The target was an amino acid-binding protein from a Planctomycetota bacterium, or possibly one domain of it.

Target sequence: MIRKQLSFFLANKPGTWVRIGKAFKEGGVNILALTVSDTVDHAVVRLIVDDPQKALEILEERGLIVLEGEVLEIHLPNSPGKFLEIAEKCAAAGINIDYVYGSLPSQESREGTLYLHVSDLEKAQQVLS

Starting minibinder sequence: NFNISIEEFTLEFLKEVFKDEPHIIKKSKKYVEFEVKKEIKKYGSSVEEAFKKLAERLSKRQGELLMRKIKEKAAQ

Predicted structure:
Amino acid sequence: MIRKQLSFFLANKPGTWVRIGKAFKEGGVNILALTVSDTVDHAVVRLIVDDPQKALEILEERGLIVLEGEVLEIHLPNSPGKFLEIAEKCAAAGINIDYVYGSLPSQESREGTLYLHVSDLEKAQQVLS
Amino acid sequence: NFNISIEEFTLEFLKEVFKDEPHIIKKSKKYVEFEVKKEIKKYGSSVEEAFKKLAERLSKRQGELLMRKIKEKAAQ
Repeated sequence: MIRKQLSFFLANKPGTWVRIGKAFKEGGVNILALTVSDTVDHAVVRLIVDDPQKALEILEERGLIVLEGEVLEIHLPNSPGKFLEIAEKCAAAGINIDYVYGSLPSQESREGTLYLHVSDLEKAQQVLS
Repeated sequence: NFNISIEEFTLEFLKEVFKDEPHIIKKSKKYVEFEVKKEIKKYGSSVEEAFKKLAERLSKRQGELLMRKIKEKAAQ
């Protein structure tokens, strides 16, 4: 499944996440997944949310430049070799995995969820389906 | 002809978006420049092409504004 991803810069300081969290709570936006790539002064934040348009509006109102992108959402069992199968299929198709994030399964969930940013999204969806 | 530095054009765009908010403009400038430079380095894009790609990733309002600024600069 293809998911919309939002990305933006945040100052790498205490309290910046509290302000974002309060705004999303008030707007009824739930964060489904995130990753943060650190730099010296700032962090690049990547979010998956339940309401991307509402999240975009909230972030822009706070003076952020927000970029939209697309990632592949994959559900996989928590067992050895399942991510390797994904990586092997991508490699065989000549698809680079630029980055991956997500979570492992909980006791209430049988599958973990991964979000892949890849060099060829449509081909990756075909190959991994 | 699109003859302008990444920094200068980024500022022109952000002043239109954030008007009279110099502290917000300063923070956002770094991110816009980071993304534009990344596009150029990764794909060999021209400065104009990189800003067009950025505009496709922005919200409708901000993307349309950026595209207008690109067209204005290219026509000079």

All structures and binding effects described here were predicted by computation, and none was measured.

The first step applied F13Y+E35D to the starting design, the initial parent. Binder Phe13 had no stable contact with the target, while Glu35 lay against target Leu67. Computed binding went down sharply, and no reliable bound arrangement emerged. Aspartate is one carbon shorter than glutamate and may have covered Leu67 poorly, but the two swaps could not be judged separately.

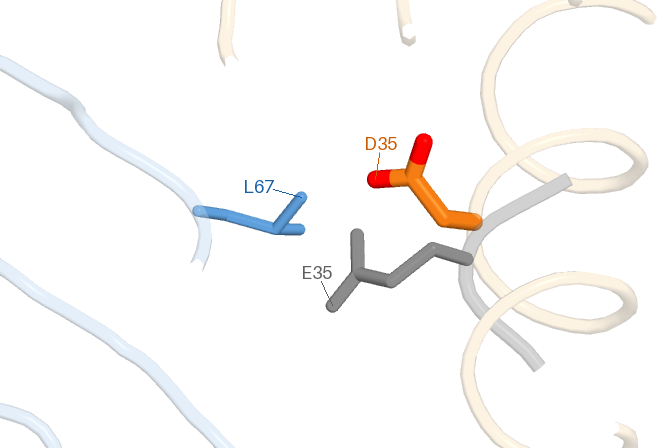
E35D beside target Leu67, with the old side chain in gray, the new one in orange and target residues in blue. Only one of the repeated predictions is pictured each time, with dashes for its possible hydrogen bonds; some don't hold up in repeat predictions, and the text doesn't count them.

Next came L54V, in the binder's third helix, where the leucine rested on target Leu67. Predicted binding stayed about level, and the parent was kept. The shorter valine only grazed Leu67, and binder Ser59 lost its contact with target Leu56. Close packing from position 54 therefore seemed dispensable.

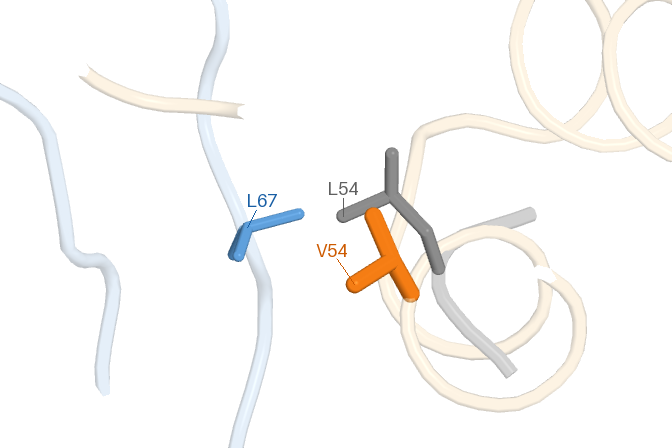
L54V and target Leu67.

In the binder's second helix, F34M replaced a ring that leaned on target Phe9. The swap was predicted to improve binding, and this design became the parent. Met34 touched the same residue, so the contacts did not explain the gain. A flexible, nonpolar chain may simply have fitted against Phe9 more comfortably than a rigid ring.

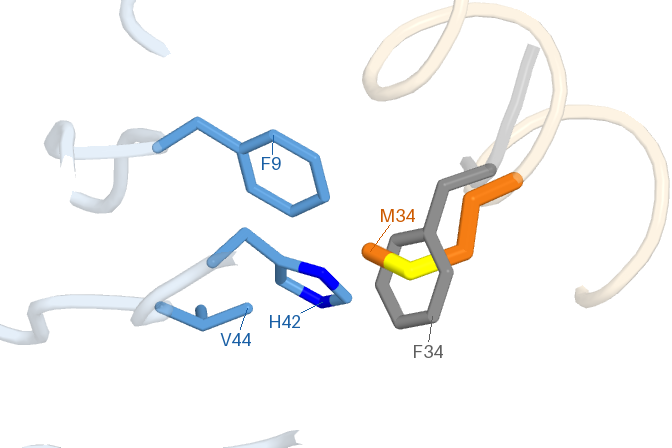
F34M with target Phe9, His42 and Val44.

L58N changed a residue in the binder loop after the third helix, another that packed against target Leu67. Computed binding fell steeply, leaving no trustworthy model of the complex, and the swap was dropped. Asparagine is close to leucine in size but polar, and burying its amide against a hydrocarbon surface probably carried a cost.

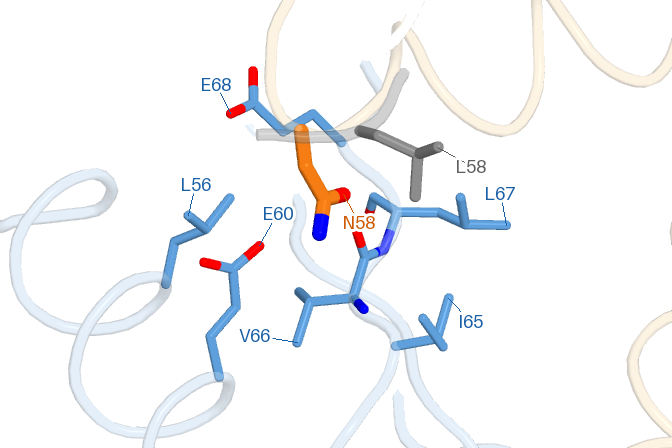
L58N laid onto the parent's pose, near target Ile65, Val66 and Leu67.

The following step was Q62R, in the binder's fourth helix, where the glutamine only brushed target Glu60, Leu64 and Ile65. Computed binding went up, and Arg62 was carried forward. It packed against Glu60, formed a salt bridge with it and hydrogen-bonded to the backbone of Leu64. Arginine's reach and positive charge likely let it engage both the acid and the nearby main chain.

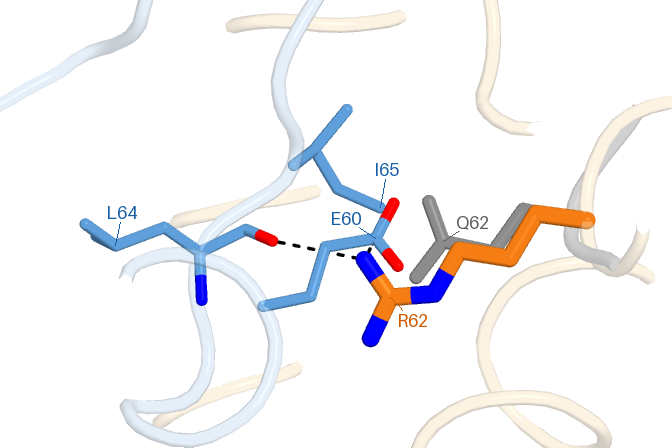
Q62R with target Glu60, Leu64 and Ile65.

R57L+R62Q altered that arginine along with binder Arg57, which lay on target Leu67 and hydrogen-bonded to the backbone of Glu68, including through its own main chain. The pair was predicted to impair binding severely and was discarded. Gln62 lost the salt bridge and the bond to Leu64. Leu57 kept the packing and the main-chain bond but lost the other bond to Glu68. The drop was larger than the gain from Q62R, suggesting that both swaps contributed.

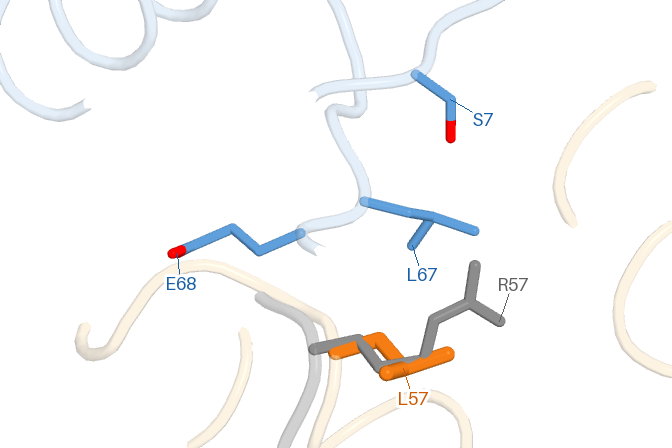
R57L with target Ser7, Leu67 and Glu68.

Y31W+M34K changed neighbors on one face of the binder's second helix. Tyr31 hydrogen-bonded to the side chain and backbone of target Ser7 and nestled among Phe8, Phe9, Ile65 and Leu67, while Met34 touched Phe9. Computed binding went far down, with no dependable pose, so the parent stood. Tryptophan may have been too bulky, or lysine's charge unwelcome beside Phe9, or both.

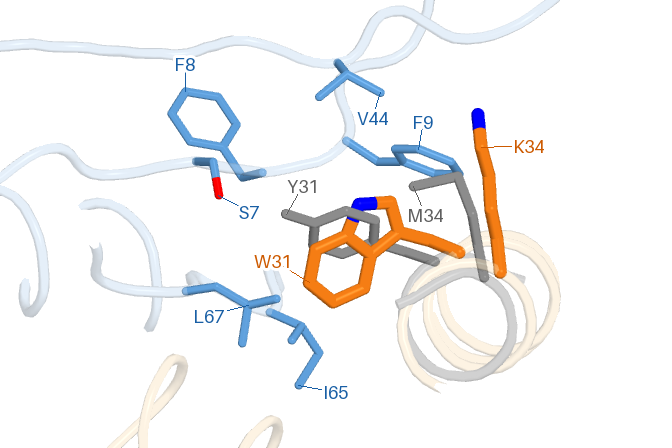
Y31W+M34K laid onto the parent's pose, near target Ser7, Phe9, Ile65 and Leu67.

L58M returned to the binder loop leucine that rested on target Leu67. It made little difference to predicted binding and was not adopted. Met58 still covered Leu67, although binder Lys30 and Met34 lost their packing on target Phe9. Set beside the asparagine result, this suggested that position 58 needed a nonpolar side chain more than one exact shape.

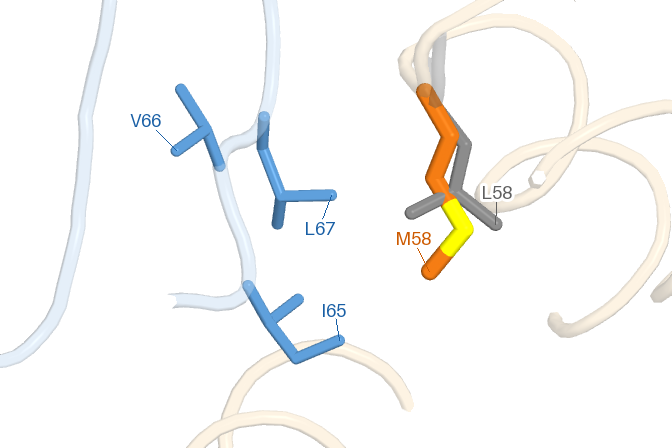
L58M with target Ile65, Val66 and Leu67.

Y31L put an aliphatic residue in place of the binder tyrosine that bonded to target Ser7 and sat in the hydrophobic patch beside it. A large loss of binding was predicted, and the swap was rejected. Leu31 still touched Phe8, Phe9, Ile65 and Leu67 but no longer reached Ser7. Nearby, binder Ser28 gained contact with target Ile65, while Ile24 and Val32 lost their contacts with Gly63 and Ile65, respectively. Either the missing ring or the missing hydroxyl could have been responsible.

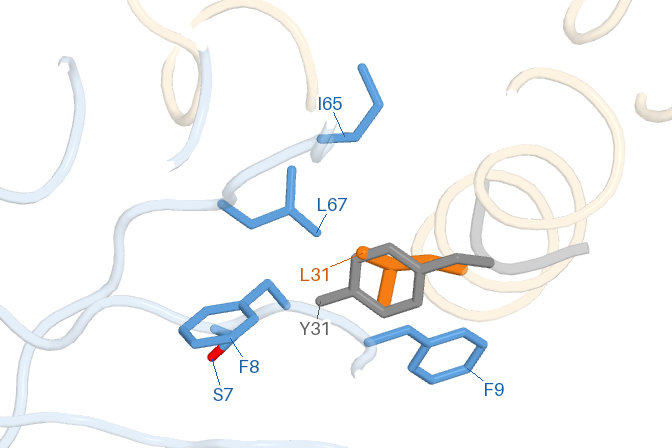
Y31L among target Ser7, Phe8, Phe9, Ile65 and Leu67.

Y31F removed only the hydroxyl, the group with which that tyrosine bonded to target Ser7. Computed binding was essentially unchanged, and the parent remained. Phe31 packed against Ser7 and the same hydrophobic residues, and binder Met34 gained contact with target Val44. The hydrogen bonds thus appeared expendable, and leucine had more likely suffered from lacking a broad, flat ring.

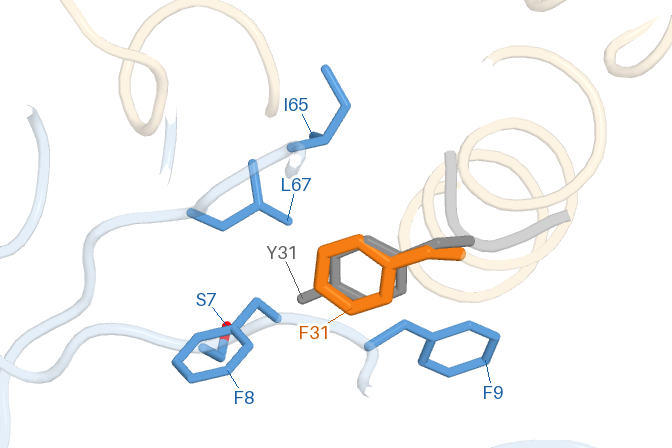
Y31F among target Ser7, Phe8, Phe9, Ile65 and Leu67.

S28N+Y31F combined the same swap at the Ser7-bonding tyrosine with one a helical turn earlier, where binder Ser28 only skimmed target Gly63 and Ile65. Together they were predicted to improve binding, and both entered the parent. Asn28 hydrogen-bonded to the backbones of Gly63 and Ile65 and packed against Leu64 and Ile65. Phe31 and Met34 behaved as in the previous step. Since Y31F alone had been neutral, the gain probably came from asparagine, whose amide could reach loop backbone groups that serine could not.

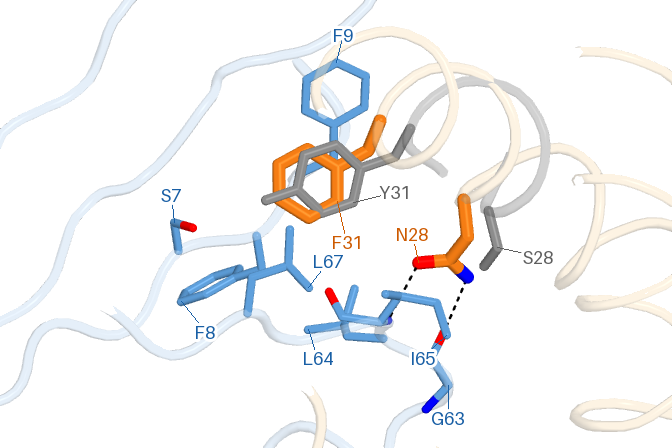
S28N+Y31F with target Ser7, Phe9, Gly63, Leu64, Ile65 and Leu67.

L14F+F31H followed. Leu14, in the binder's first helix, touched target Ile65, and Phe31 spanned Ser7, Phe8, Phe9, Ile65 and Leu67. Computed binding dropped heavily, and neither swap was kept. Phe14 still met Ile65, but His31 did not. Binder Val32 also left Ile65 as Arg62 moved against it, and Met34 lost target Val44. A smaller, more polar ring plausibly suited this greasy patch poorly, though extra bulk at position 14 could have shared the blame.

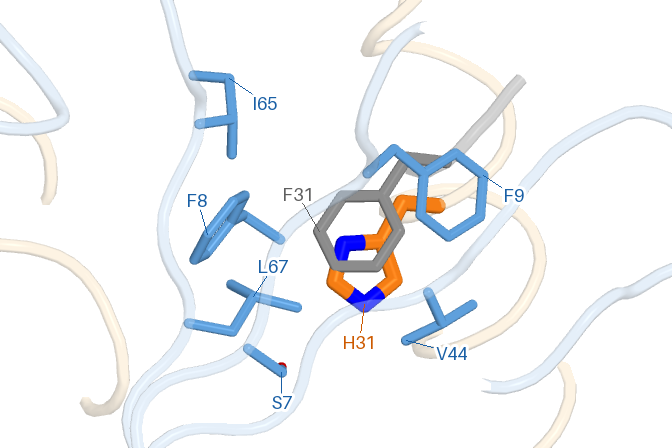
F31H with target Ser7, Phe8, Phe9, Ile65 and Leu67.

L14P+V17I lay wholly within the binder's first helix, where Leu14 packed on target Ile65 and Val17 touched it lightly. These swaps were predicted to impair binding greatly and were set aside. Neither new residue held a lasting contact, and binder Phe18 came away from target Gly63. Proline lacks the backbone hydrogen that a helix relies on, making distortion a likely cause, although it was not tested alone.

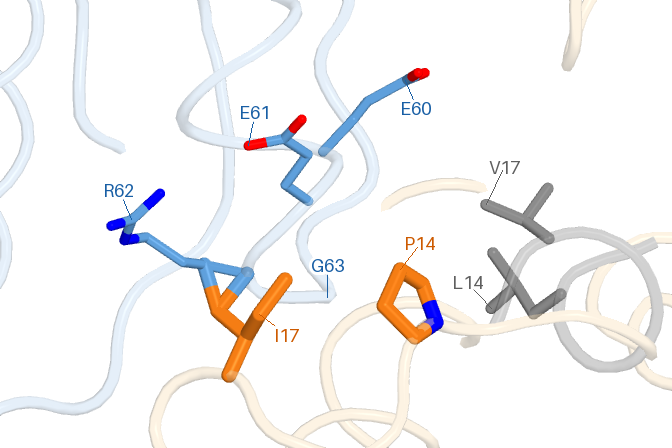
L14P+V17I, with the old binder laid onto the new pose, near target Glu60, Glu61, Arg62 and Gly63.

R57M addressed the binder arginine that lay across target Leu67 and bonded to the backbone of Glu68. Computed binding plunged, no credible pose was found, and Arg57 stayed. Methionine, like the leucine tried earlier, offered nonpolar surface but no side-chain hydrogen-bond donor. Both results fitted the idea that arginine's polar tip helped fasten the binder to this target strand.

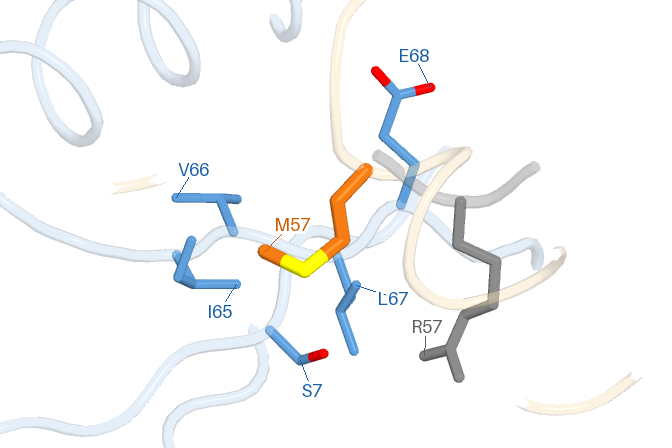
R57M laid onto the parent's pose, near target Leu67 and Glu68.

With R62M, the binder exchanged the residue that paired with target Glu60 and bonded to the Leu64 backbone. Binding was predicted to weaken, and the parent was retained. Met62 packed against Glu60 and Ile65 but made neither polar interaction. As glutamine had also done worse than arginine, a long side chain without the positive charge seemed insufficient here.

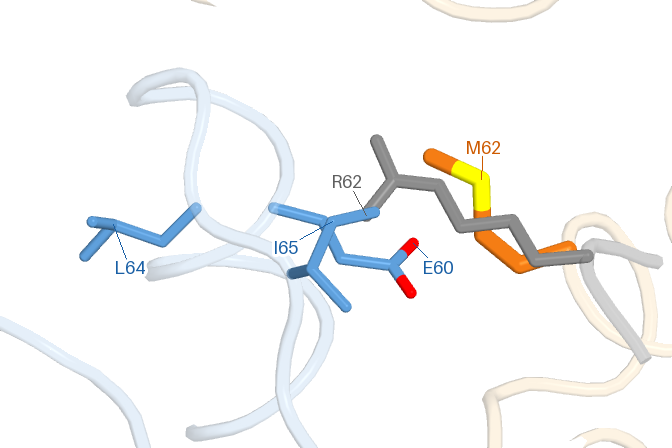
R62M with target Glu60, Leu64 and Ile65.

K38E reversed the charge of a lysine in the binder's second helix that sat near the likewise positive target Arg46. Computed binding hardly moved, so the swap was not carried forward. Glu38 formed no persistent contact. The original repulsion may have been weak, as is common between flexible side chains exposed to water, and no salt bridge took its place.

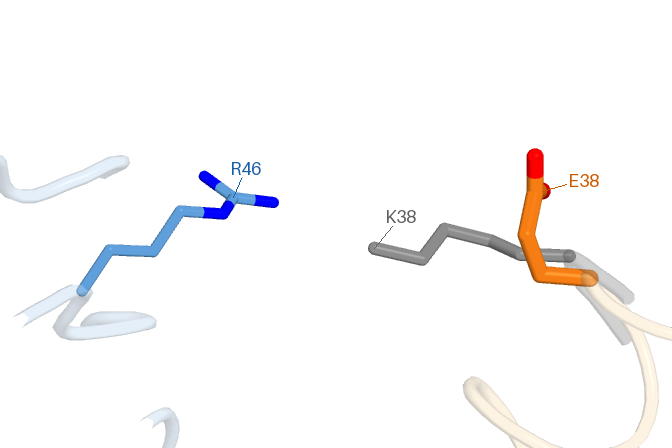
K38E and target Arg46.

K30Q, in the same helix, replaced a binder lysine that made only glancing contact with target Phe9. The prediction showed no real change in binding, and Lys30 was kept. Gln30 packed on Phe9 and hydrogen-bonded to target His42. Such a bond at the rim of an interface may do little more than replace bonds to water.

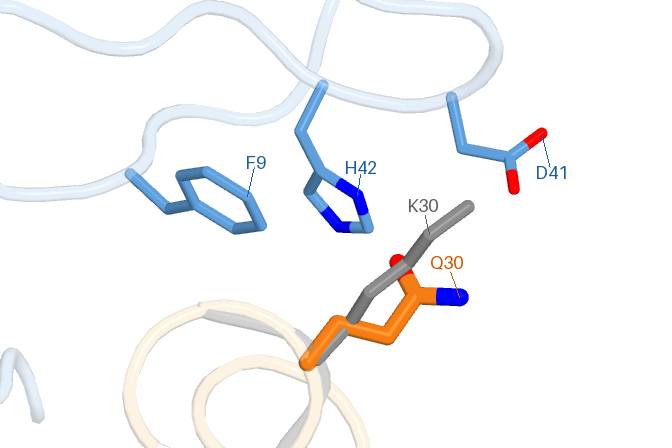
K30Q with target Phe9, Asp41 and His42.

K30M+S59Y changed that same lysine near target Phe9, together with binder Ser59, a loop residue that touched target Leu56 and hydrogen-bonded to Glu60. Computed binding went down drastically, without a convincing bound structure, and the pair was rejected. Tyrosine may have crowded a site suited to a small polar residue, but an effect of Met30 could not be excluded.

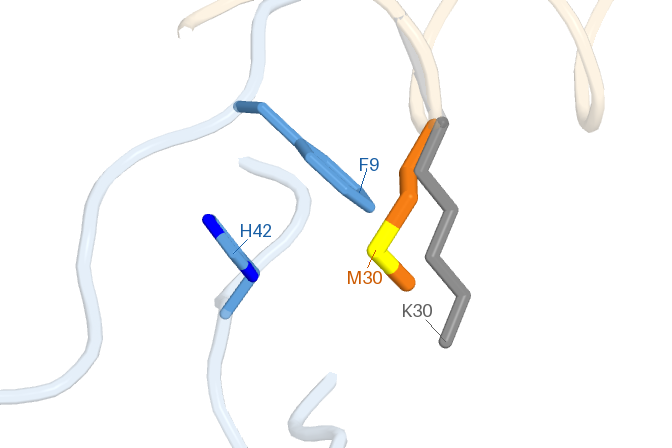
K30M with target Phe9 and His42.

The best design overall was the parent carrying S28N+Y31F+F34M+Q62R. It was predicted to bind far better than the starting design, with a confidently modelled interface.

Final sequence: NFNISIEEFTLEFLKEVFKDEPHIIKKNKKFVEMEVKKEIKKYGSSVEEAFKKLAERLSKRRGELLMRKIKEKAAQ

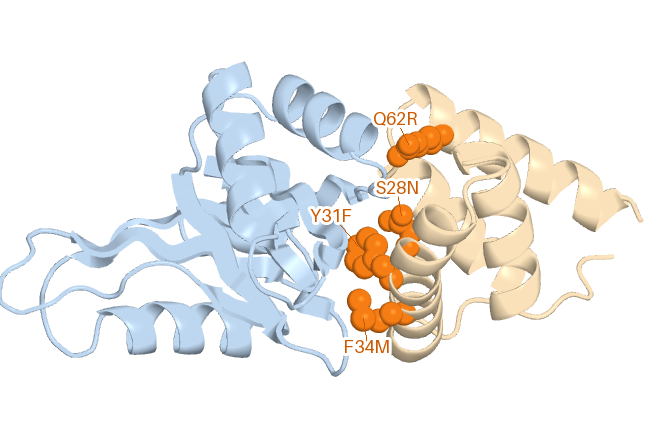
The whole final complex, with the target in pale blue, the binder in pale orange and the side chains that differ from the start as orange spheres.

The predictions favored a binder that covered the target's hydrophobic patch of Phe8, Phe9, Ile65 and Leu67. At its center, binder position 31 did best with phenylalanine or tyrosine. Methionine was preferred to phenylalanine at 34, and either leucine or methionine served at 58. Binder Leu14, Phe18 and Val32 added cover for Ile65, while Glu35 and Leu54 lay on Leu67.

Around that patch, the models favored polar side chains able to reach the target's backbone: Asn28 for Gly63 and Ile65, Arg57 for Glu68, and Arg62 for Leu64 as well as a salt bridge with Glu60. Binder Ser59 also bonded to Glu60, and binder Lys42 paired with target Asp98, though neither was tested alone. Glutamine at 30, glutamate at 38 and valine at 54 were tolerated without benefit.

The predictions argued against leucine at 31, asparagine at 58 and uncharged replacements for Arg57 or Arg62. Less certainly, since these came only in paired swaps, they discouraged proline in the first helix, tryptophan or histidine at 31, lysine at 34, aspartate at 35 and tyrosine at 59.